Scientist: Which surface of this Rhodospirillales glyoxalase does the nanobody cover? Here are the sequences.

Target: MRPSQNYKKYGDPKPIKESTVCMEYVRNFHHAAVSVDDVAVGVQWYTDILSASVLYQDETWALLGIGDTRIALVIPGEHPPHLAFEWSGAGEFGPLVTHRDGSASLYVEDPFGNKIELMEPQN

Starting nanobody: QVQLQESGGGLVQPGGSLRLSCAASGLTSTSNVMSWYRQAPGKERELVATTNTDESWIQYADSVKGRFTISRDNAKNTVSLQMNSLKPEDTAVYYCNLEAFNRNGMDTYWGQGTQVTVSS

In silico complex, binder last:
């Protein structure tokens, strides 16, 4: 998960080249990030109530495994709440932000203001 | 700089076994998830097995449950995949994946892949 520095609002469907490789797009859910006021309190609740496993925790965010899913707990302002997907066609939505590990992603916003991270899979 | 190196691939007959290893060098994170993915010709890359640092969270693809076992040696930053009862359908390039967590989020790394071929 990466802090959002660049997002693109998708309010209008724009004419996009429909001839491109849509059958070959890889689209996988990666995680949901929800807001908490206190990471340790949130981790305790998810661990106690939903039997979460703690994959990572510091004072600004945590990542939990619950069954085969990932849930992040984030302090708003430090990390934006969002849904994250791996998407091989992410670059068709706009310029990707290349991260220091070479991965690339961008944030978009649905018509209601919810943040969606589109993560291009690395080779 | 984190680098992942897979090893252990090869040619094996149906019913045979292989053990893959992936060593992470340059890793400074103590919280991470390591996974094996595979990609057969003409198919999308798929998750095979995944585990977190202390193996408290482990997942397998349905197609490999009971045949494959993922394990870690954290002193060497190594993840292994023991593959038993191999089938021709397991033929693929197997990739090691690392998600390393830190205060700024998650960094993702991929290995170059190792070929597994199951053929009589």
């Amino acid at each position: 998960m990466r802090p959002s520095q660049n997002y693109k609002k998708y309010g209008d469907p724009k004419p996009i080249k429909e001839s491109t490789v849509c059958m070959e797009y890889v689209r996988n859910f990666h995680h949901a990030a929800v807001s908490v006021d206190d990471v340790a309190v949130g981790v305790q609740w998810y661990t106690d109530i939903l039997s979460a496993s703690v994959l990572y925790q510091d004072e600004t965010w945590a990542l939990l495994g619950i069954g085969d899913t990932r849930i992040a707990l984030v302090i708003p302002g430090e990390h934006p709440p969002h849904l994250a997907f791996e998407w091989s066609g992410a670059g068709e939505f706009g310029p990707l932000v290349t991260h220091r590990d070479g991965s690339a992603s961008l944030y978009v916003e649905d018509p209601f203001g919810n943040k969606i991270e589109l993560m291009e899979p690395q080779n | 700089q984190v680098q992942l190196q897979e090893s252990g691939g090869g040619l094996v007959q149906p019913g045979g076994s292989l053990r893959l290893s992936c060593a992470a060098s340059g890793l400074t994170s103590t919280s991470n998830v390591m996974s094996w993915y595979r990609q057969a010709p003409g198919k999308e890359r798929e998750l095979v097995a995944t585990t977190n640092t202390d193996e408290s969270w482990i997942q397998y693809a349905d197609s490999v449950k009971g045949r494959f076992t993922i394990s870690r040696d954290n002193a060497k930053n190594t993840v292994s995949l023991q593959m038993n009862s191999l089938k021709p359908e397991d033929t693929a390039v197997y990739y090691c994946n690392l998600e390393a967590f830190n205060r700024n989020g998650m960094d993702t790394y991929w290995g170059q892949g190792t070929q597994v071929t199951v053929s009589s």

Colleague: It covers strands bearing the target's Leu55, Tyr56, Trp61 and Leu63, along with His30 and Arg70, and loops carrying charged residues such as Glu59, Arg100 and Asp101. Numbering is sequential along each chain, not an antibody scheme. Every structure and binding outcome here is computed, with no measured affinity behind it.

Scientist: Could the replacements Ser31Asp, Ser56Thr and Met106Phe together cost the binder some grip?

Colleague: Yes, the predicted grip loosens. Originally, binder Ser31 rests against target Tyr56, binder Ser56 makes a backbone hydrogen bond with target Ser53, and binder Met106 touches target His30. This design has no reliable modelled placement, so its new contacts are unknown, and no single replacement can be blamed.

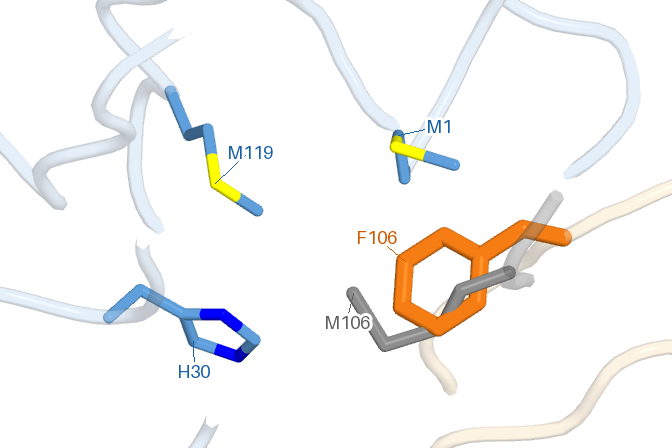
Met106Phe overlaid on the starting pose near target His30 and Met119, with the old side chain gray, the new one orange and target residues blue. Dashes in these pictures mark polar contacts in a single prediction; the discussion ignores those that don't recur across predictions.

Scientist: Is binding preserved with Arg103Val, in CDR3?

Colleague: No, predicted binding is greatly reduced. The arginine forms a salt bridge with target Glu59 and backbone hydrogen bonds with target Tyr56 and His79. Valine yields no dependable pose. Short and uncharged, it cannot pair with the glutamate, which probably contributes to the loss.

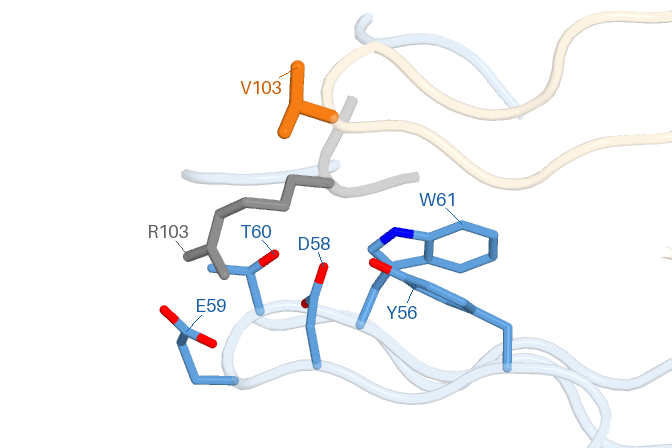
Arg103Val overlaid on the starting pose near target Tyr56, Glu59 and Trp61.

Scientist: Does Ser56Thr with Phe101Tyr retain, exceed or fall short of the starting design's binding?

Colleague: It exceeds it in the prediction and becomes the current lead. In CDR2, threonine keeps the backbone bond to target Ser53. In CDR3, tyrosine lies against target Leu55, Tyr56, Trp61 and Leu63, as phenylalanine did, so this greasy patch still has an aromatic partner. Binder Val33 gains contact with target Leu55, while binder Asp107 loses its salt bridge to target Arg100. These shifts don't clearly explain the gain, and neither replacement gets sole credit.

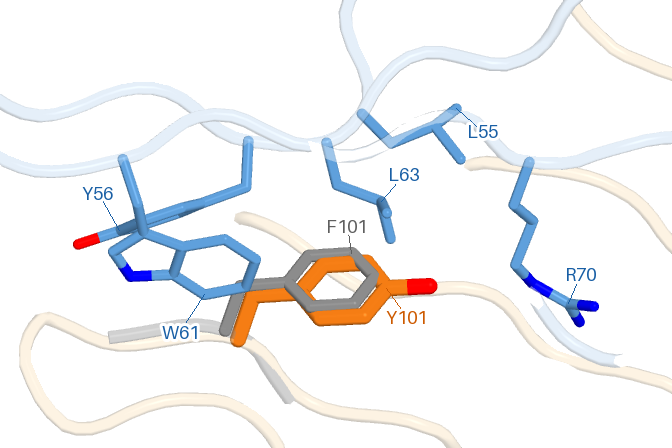
Phe101Tyr among target Leu55, Tyr56, Trp61 and Leu63.

Scientist: Up, down or flat: binding after Glu99Gln?

Colleague: Sharply down, as modelled. This CDR3 glutamate hydrogen-bonds to target His30 and forms a salt bridge with target Arg70. Glutamine has nearly the same shape and can still hydrogen-bond, yet the design finds no convincing placement. That suggests the negative charge matters.

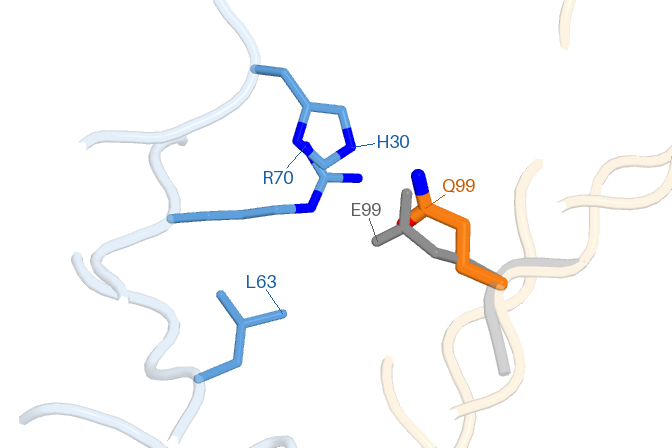
Glu99Gln overlaid on the lead's pose near target His30, Leu63 and Arg70.

Scientist: Asn52Gly with Thr56Val, both in CDR2: good idea or bad idea for binding?

Colleague: Bad idea by the prediction; binding drops. Asparagine lies against target Leu55, which glycine, lacking a side chain, only grazes. Valine just brushes target Ser53, without threonine's backbone bond, and binder Trp57 loses contact with target Asp68. The loop seems to sit less snugly, though either replacement could be responsible.

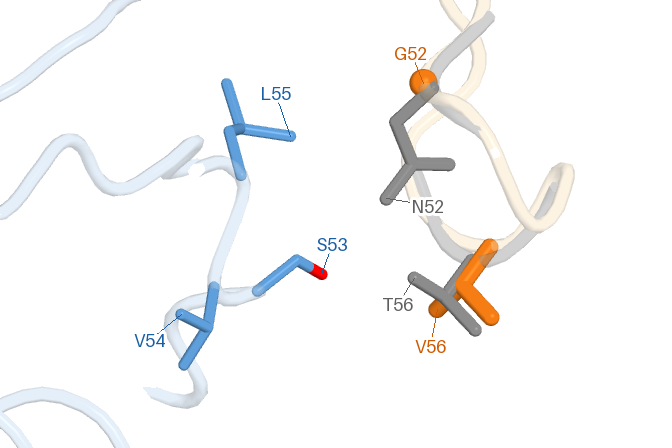
Asn52Gly and Thr56Val beside target Ser53, Val54 and Leu55.

Scientist: Could Asn102Glu with Gly105Asn, in CDR3, weaken the hold on the target?

Colleague: Yes, the computed hold weakens. Binder Asn102 makes backbone hydrogen bonds with target Tyr56 and Trp61. Glutamate keeps only the latter and adds a salt bridge to target Arg100. Position 105 stays marginal, skimming target Trp61 and now Arg100, while binder Arg103 gains packing against target Glu59. The contacts offer no clear cause, but an extra salt bridge evidently doesn't guarantee improvement.

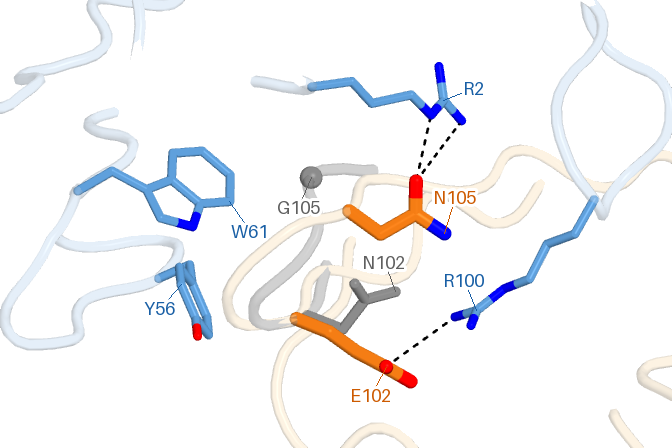
Asn102Glu and Gly105Asn near target Tyr56, Trp61 and Arg100.

Scientist: Does binding survive Glu99Asn?

Colleague: No, it is predicted to fall steeply, and no trustworthy pose emerges. Asparagine is neutral and shorter than the glutamate that reaches target His30 and Arg70. Since glutamine fares badly with the length intact, the missing charge is the simplest explanation for both.

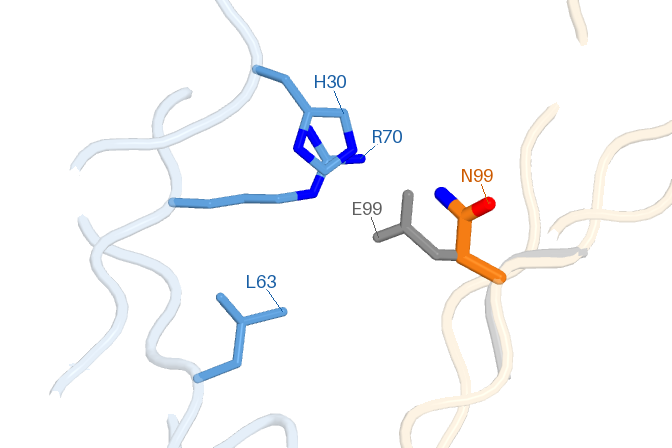
Glu99Asn overlaid on the lead's pose near target His30, Leu63 and Arg70.

Scientist: Does the design with Trp57Ser, Tyr101Ala and Met106Tyr match, beat or trail the current lead?

Colleague: It trails far behind in predicted binding. In CDR2, Trp57 spreads across target Ser53, Leu55, Gly65, Asp68 and Arg70 and hydrogen-bonds to the Gly67 backbone. Binder Tyr101 covers the hydrophobic patch, and binder Met106 touches target His30 and Trp61. The new contacts can't be established. Removing two large rings plausibly strips away much of the buried surface, but the three effects are inseparable.

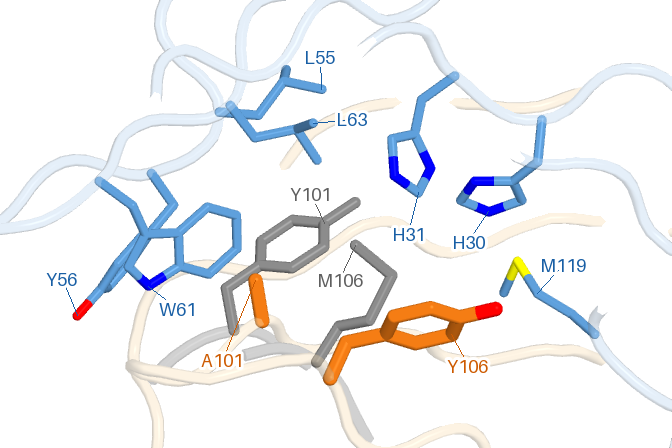
Met106Tyr and Tyr101Ala overlaid on the lead's pose near target His30, Leu55, Tyr56, Trp61 and Leu63.

Scientist: With Trp57Phe alone, does binding go up, go down or stay flat?

Colleague: Down, in the prediction. Phenylalanine still meets target Leu55 and Gly65 but gives up Ser53, Asp68, Arg70 and the bond to Gly67. Binder Gln59 gains a hydrogen bond to the target's Asp68 backbone, while binder Asn102 loses its bond to target Tyr56. Tryptophan probably suits this site because it offers both a broader ring and an NH donor.

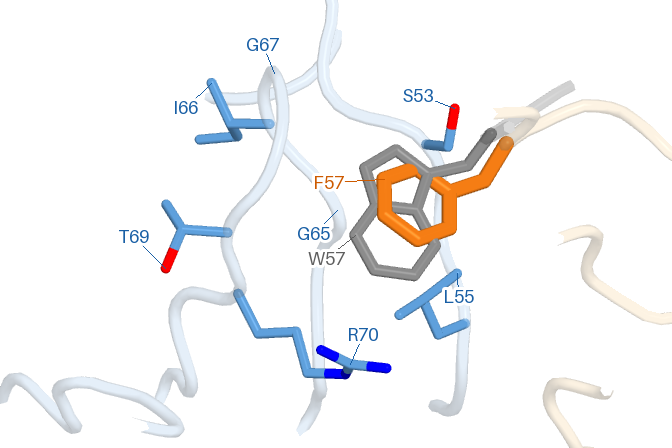
Trp57Phe near target Ser53, Leu55, Gly65, Gly67 and Arg70.

Scientist: What about Trp57Phe together with Tyr101Trp, good idea or bad?

Colleague: Bad idea; expected binding plunges. Neither new ring can be placed with confidence. Phenylalanine at 57 carries a cost by itself, but the larger loss here suggests that tryptophan fits poorly where tyrosine meets target Leu55, Tyr56, Trp61 and Leu63, at least in this combination.

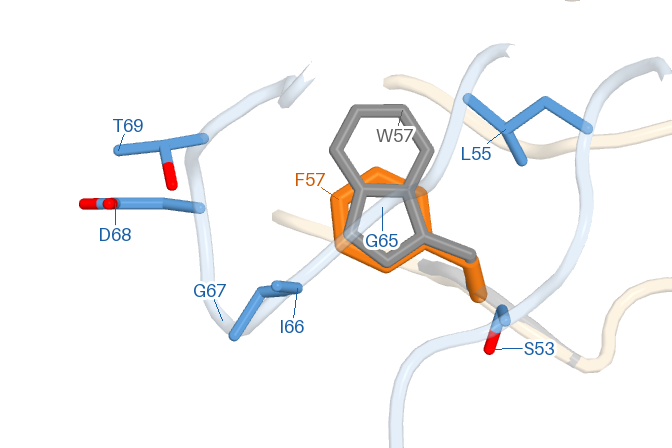
Trp57Phe overlaid on the lead's pose near target Leu55, Gly65, Gly67 and Asp68.

Scientist: Could Trp57Ala with Arg103Lys loosen the binder's grip?

Colleague: Yes, the modelled grip loosens greatly, leaving no credible pose. Alanine cannot supply tryptophan's broad packing or its side-chain hydrogen bond. Lysine keeps the positive charge that arginine presents to target Glu59, but this design can't tell us whether it would serve on its own.

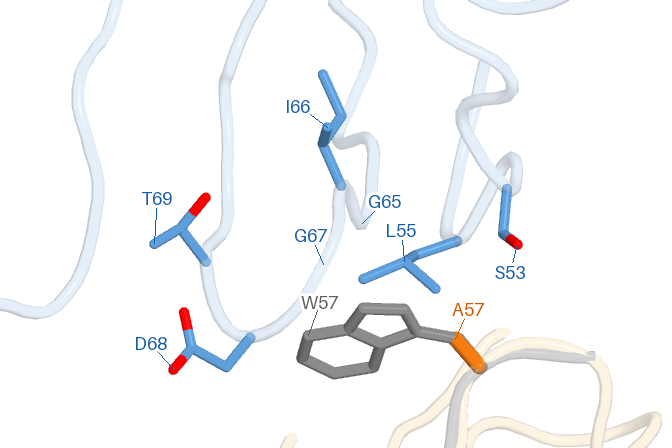
Trp57Ala overlaid on the lead's pose near target Ser53, Leu55, Gly65 and Gly67.

Scientist: Is binding maintained with Tyr101Thr and Asp107Glu?

Colleague: No, computed binding is much reduced, and the pose is unresolved. Threonine is probably too small to cover tyrosine's hydrophobic patch. In CDR3, Asp107 lies against target Asp101, and glutamate would not remove that pairing of like charges. Their separate costs are unknown.

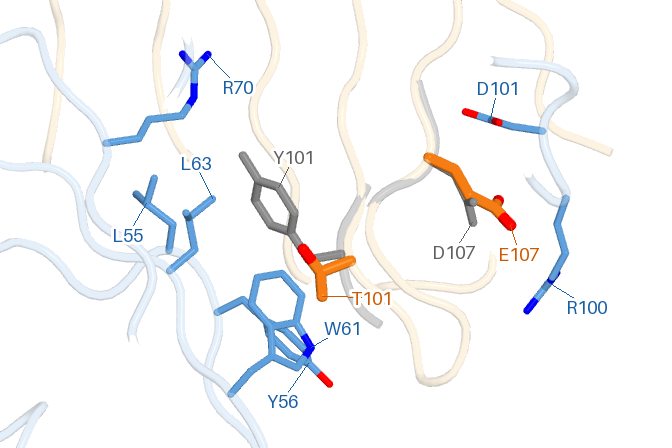
Tyr101Thr and Asp107Glu overlaid on the lead's pose near target Leu55, Tyr56, Trp61, Arg100 and Asp101.

Scientist: With Glu99Asn, Arg103Ile and Gly105Leu, does binding equal, exceed or fall short of the current lead's?

Colleague: It is predicted to fall far short, with no settled placement. The design removes the binder's charged partners for target Arg70 and Glu59, and adds bulk where glycine skims target Trp61. Glu99Asn alone causes a large loss, so little can be inferred about the other two.

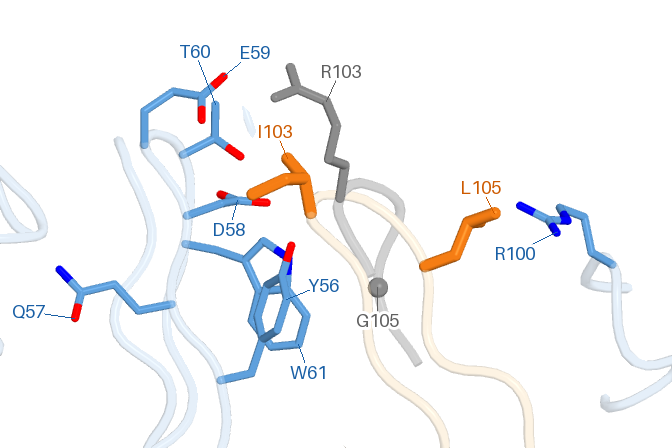
Arg103Ile and Gly105Leu overlaid on the lead's pose near target Tyr56, Glu59, Trp61 and Arg100.

Scientist: Met106Ile, in CDR3: up, down or flat?

Colleague: Up, as predicted, making this the current lead. Methionine touches target His30 and Trp61, whereas isoleucine nestles against Trp61 and Met119. Binder Thr108 trades its bond with target Asp101 for a backbone-to-backbone bond with target Gln122, and framework Trp110 meets target Pro121. The gain comes although binder Glu99 nears the like-charged target Glu86, and the binder loses its Val33 contact with Leu55 and its Asn102 bond with Tyr56. The stiffer, branched side chain may seat the loop better along the target's C-terminal stretch.

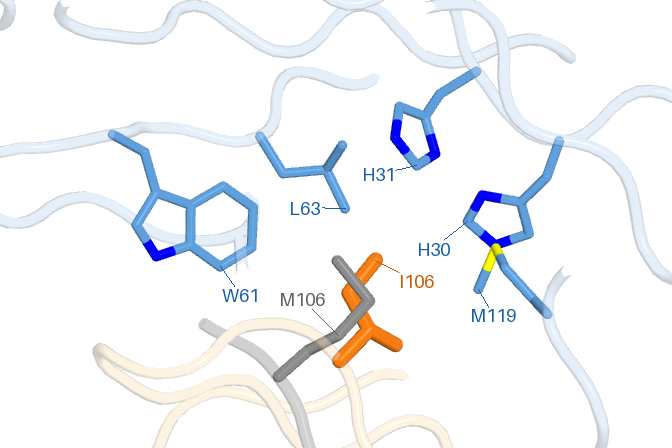
Met106Ile near target His30, Trp61 and Met119.

Scientist: Are Thr30Ser, Val33Leu and Ala100Ser together a good or bad idea for binding?

Colleague: Good idea; predicted affinity rises, and all three carry forward. Binder positions 30, in CDR1, and 100, in CDR3, have no lasting target contact before or after. Position 33 goes from grazing target Leu55 to grazing Arg70. Binder Ser31 gains a hydrogen bond to the target's Leu55 backbone, so the benefit may come indirectly through loop shape, with no one replacement isolated.

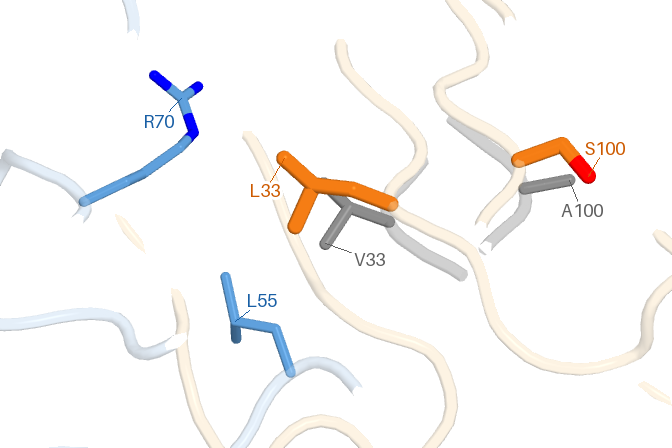
Val33Leu and Ala100Ser with target Leu55 and Arg70.

Scientist: Which design comes out best overall?

Colleague: That last one, carrying Thr30Ser, Val33Leu, Ser56Thr, Ala100Ser, Phe101Tyr and Met106Ile. Its modelled interface is confident, and its predicted binding is far better than the starting design's.

Final nanobody: QVQLQESGGGLVQPGGSLRLSCAASGLTSSSNLMSWYRQAPGKERELVATTNTDETWIQYADSVKGRFTISRDNAKNTVSLQMNSLKPEDTAVYYCNLESYNRNGIDTYWGQGTQVTVSS

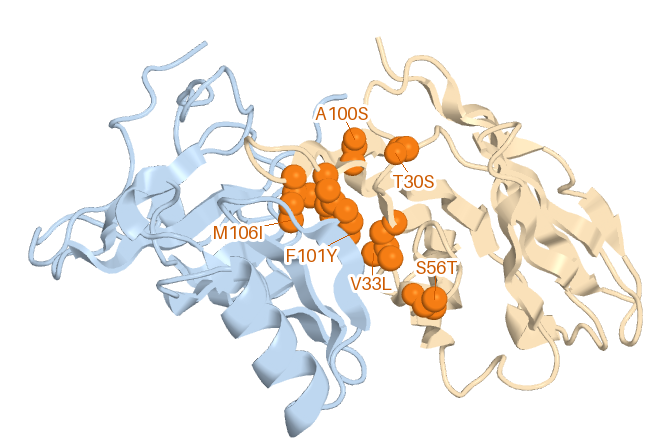
The final complex, with the target pale blue, the binder pale orange and side chains that differ from the start as orange spheres.

Scientist: So what does this target want from a binder?

Colleague: The predictions favor two aromatic anchors flanking target Leu55: tryptophan at binder position 57, which also bonds to the target's Gly67 backbone, and a tyrosine-sized ring at 101, against target Tyr56 and Leu63. They favor two complementary charges, glutamate at 99 for target Arg70 and His30, and arginine at 103 for target Glu59. Isoleucine at 106 suits target Trp61 and Met119, and the binder residues that follow it lie along target Pro121 to Asn123.

They argue against neutral amides at 99, valine at 103 and smaller side chains at 57. Shrinking or enlarging the ring at 101 also looks unfavorable, though that evidence comes only from combined replacements. The predicted gains come from modest replacements that preserve both aromatic anchors and both charges.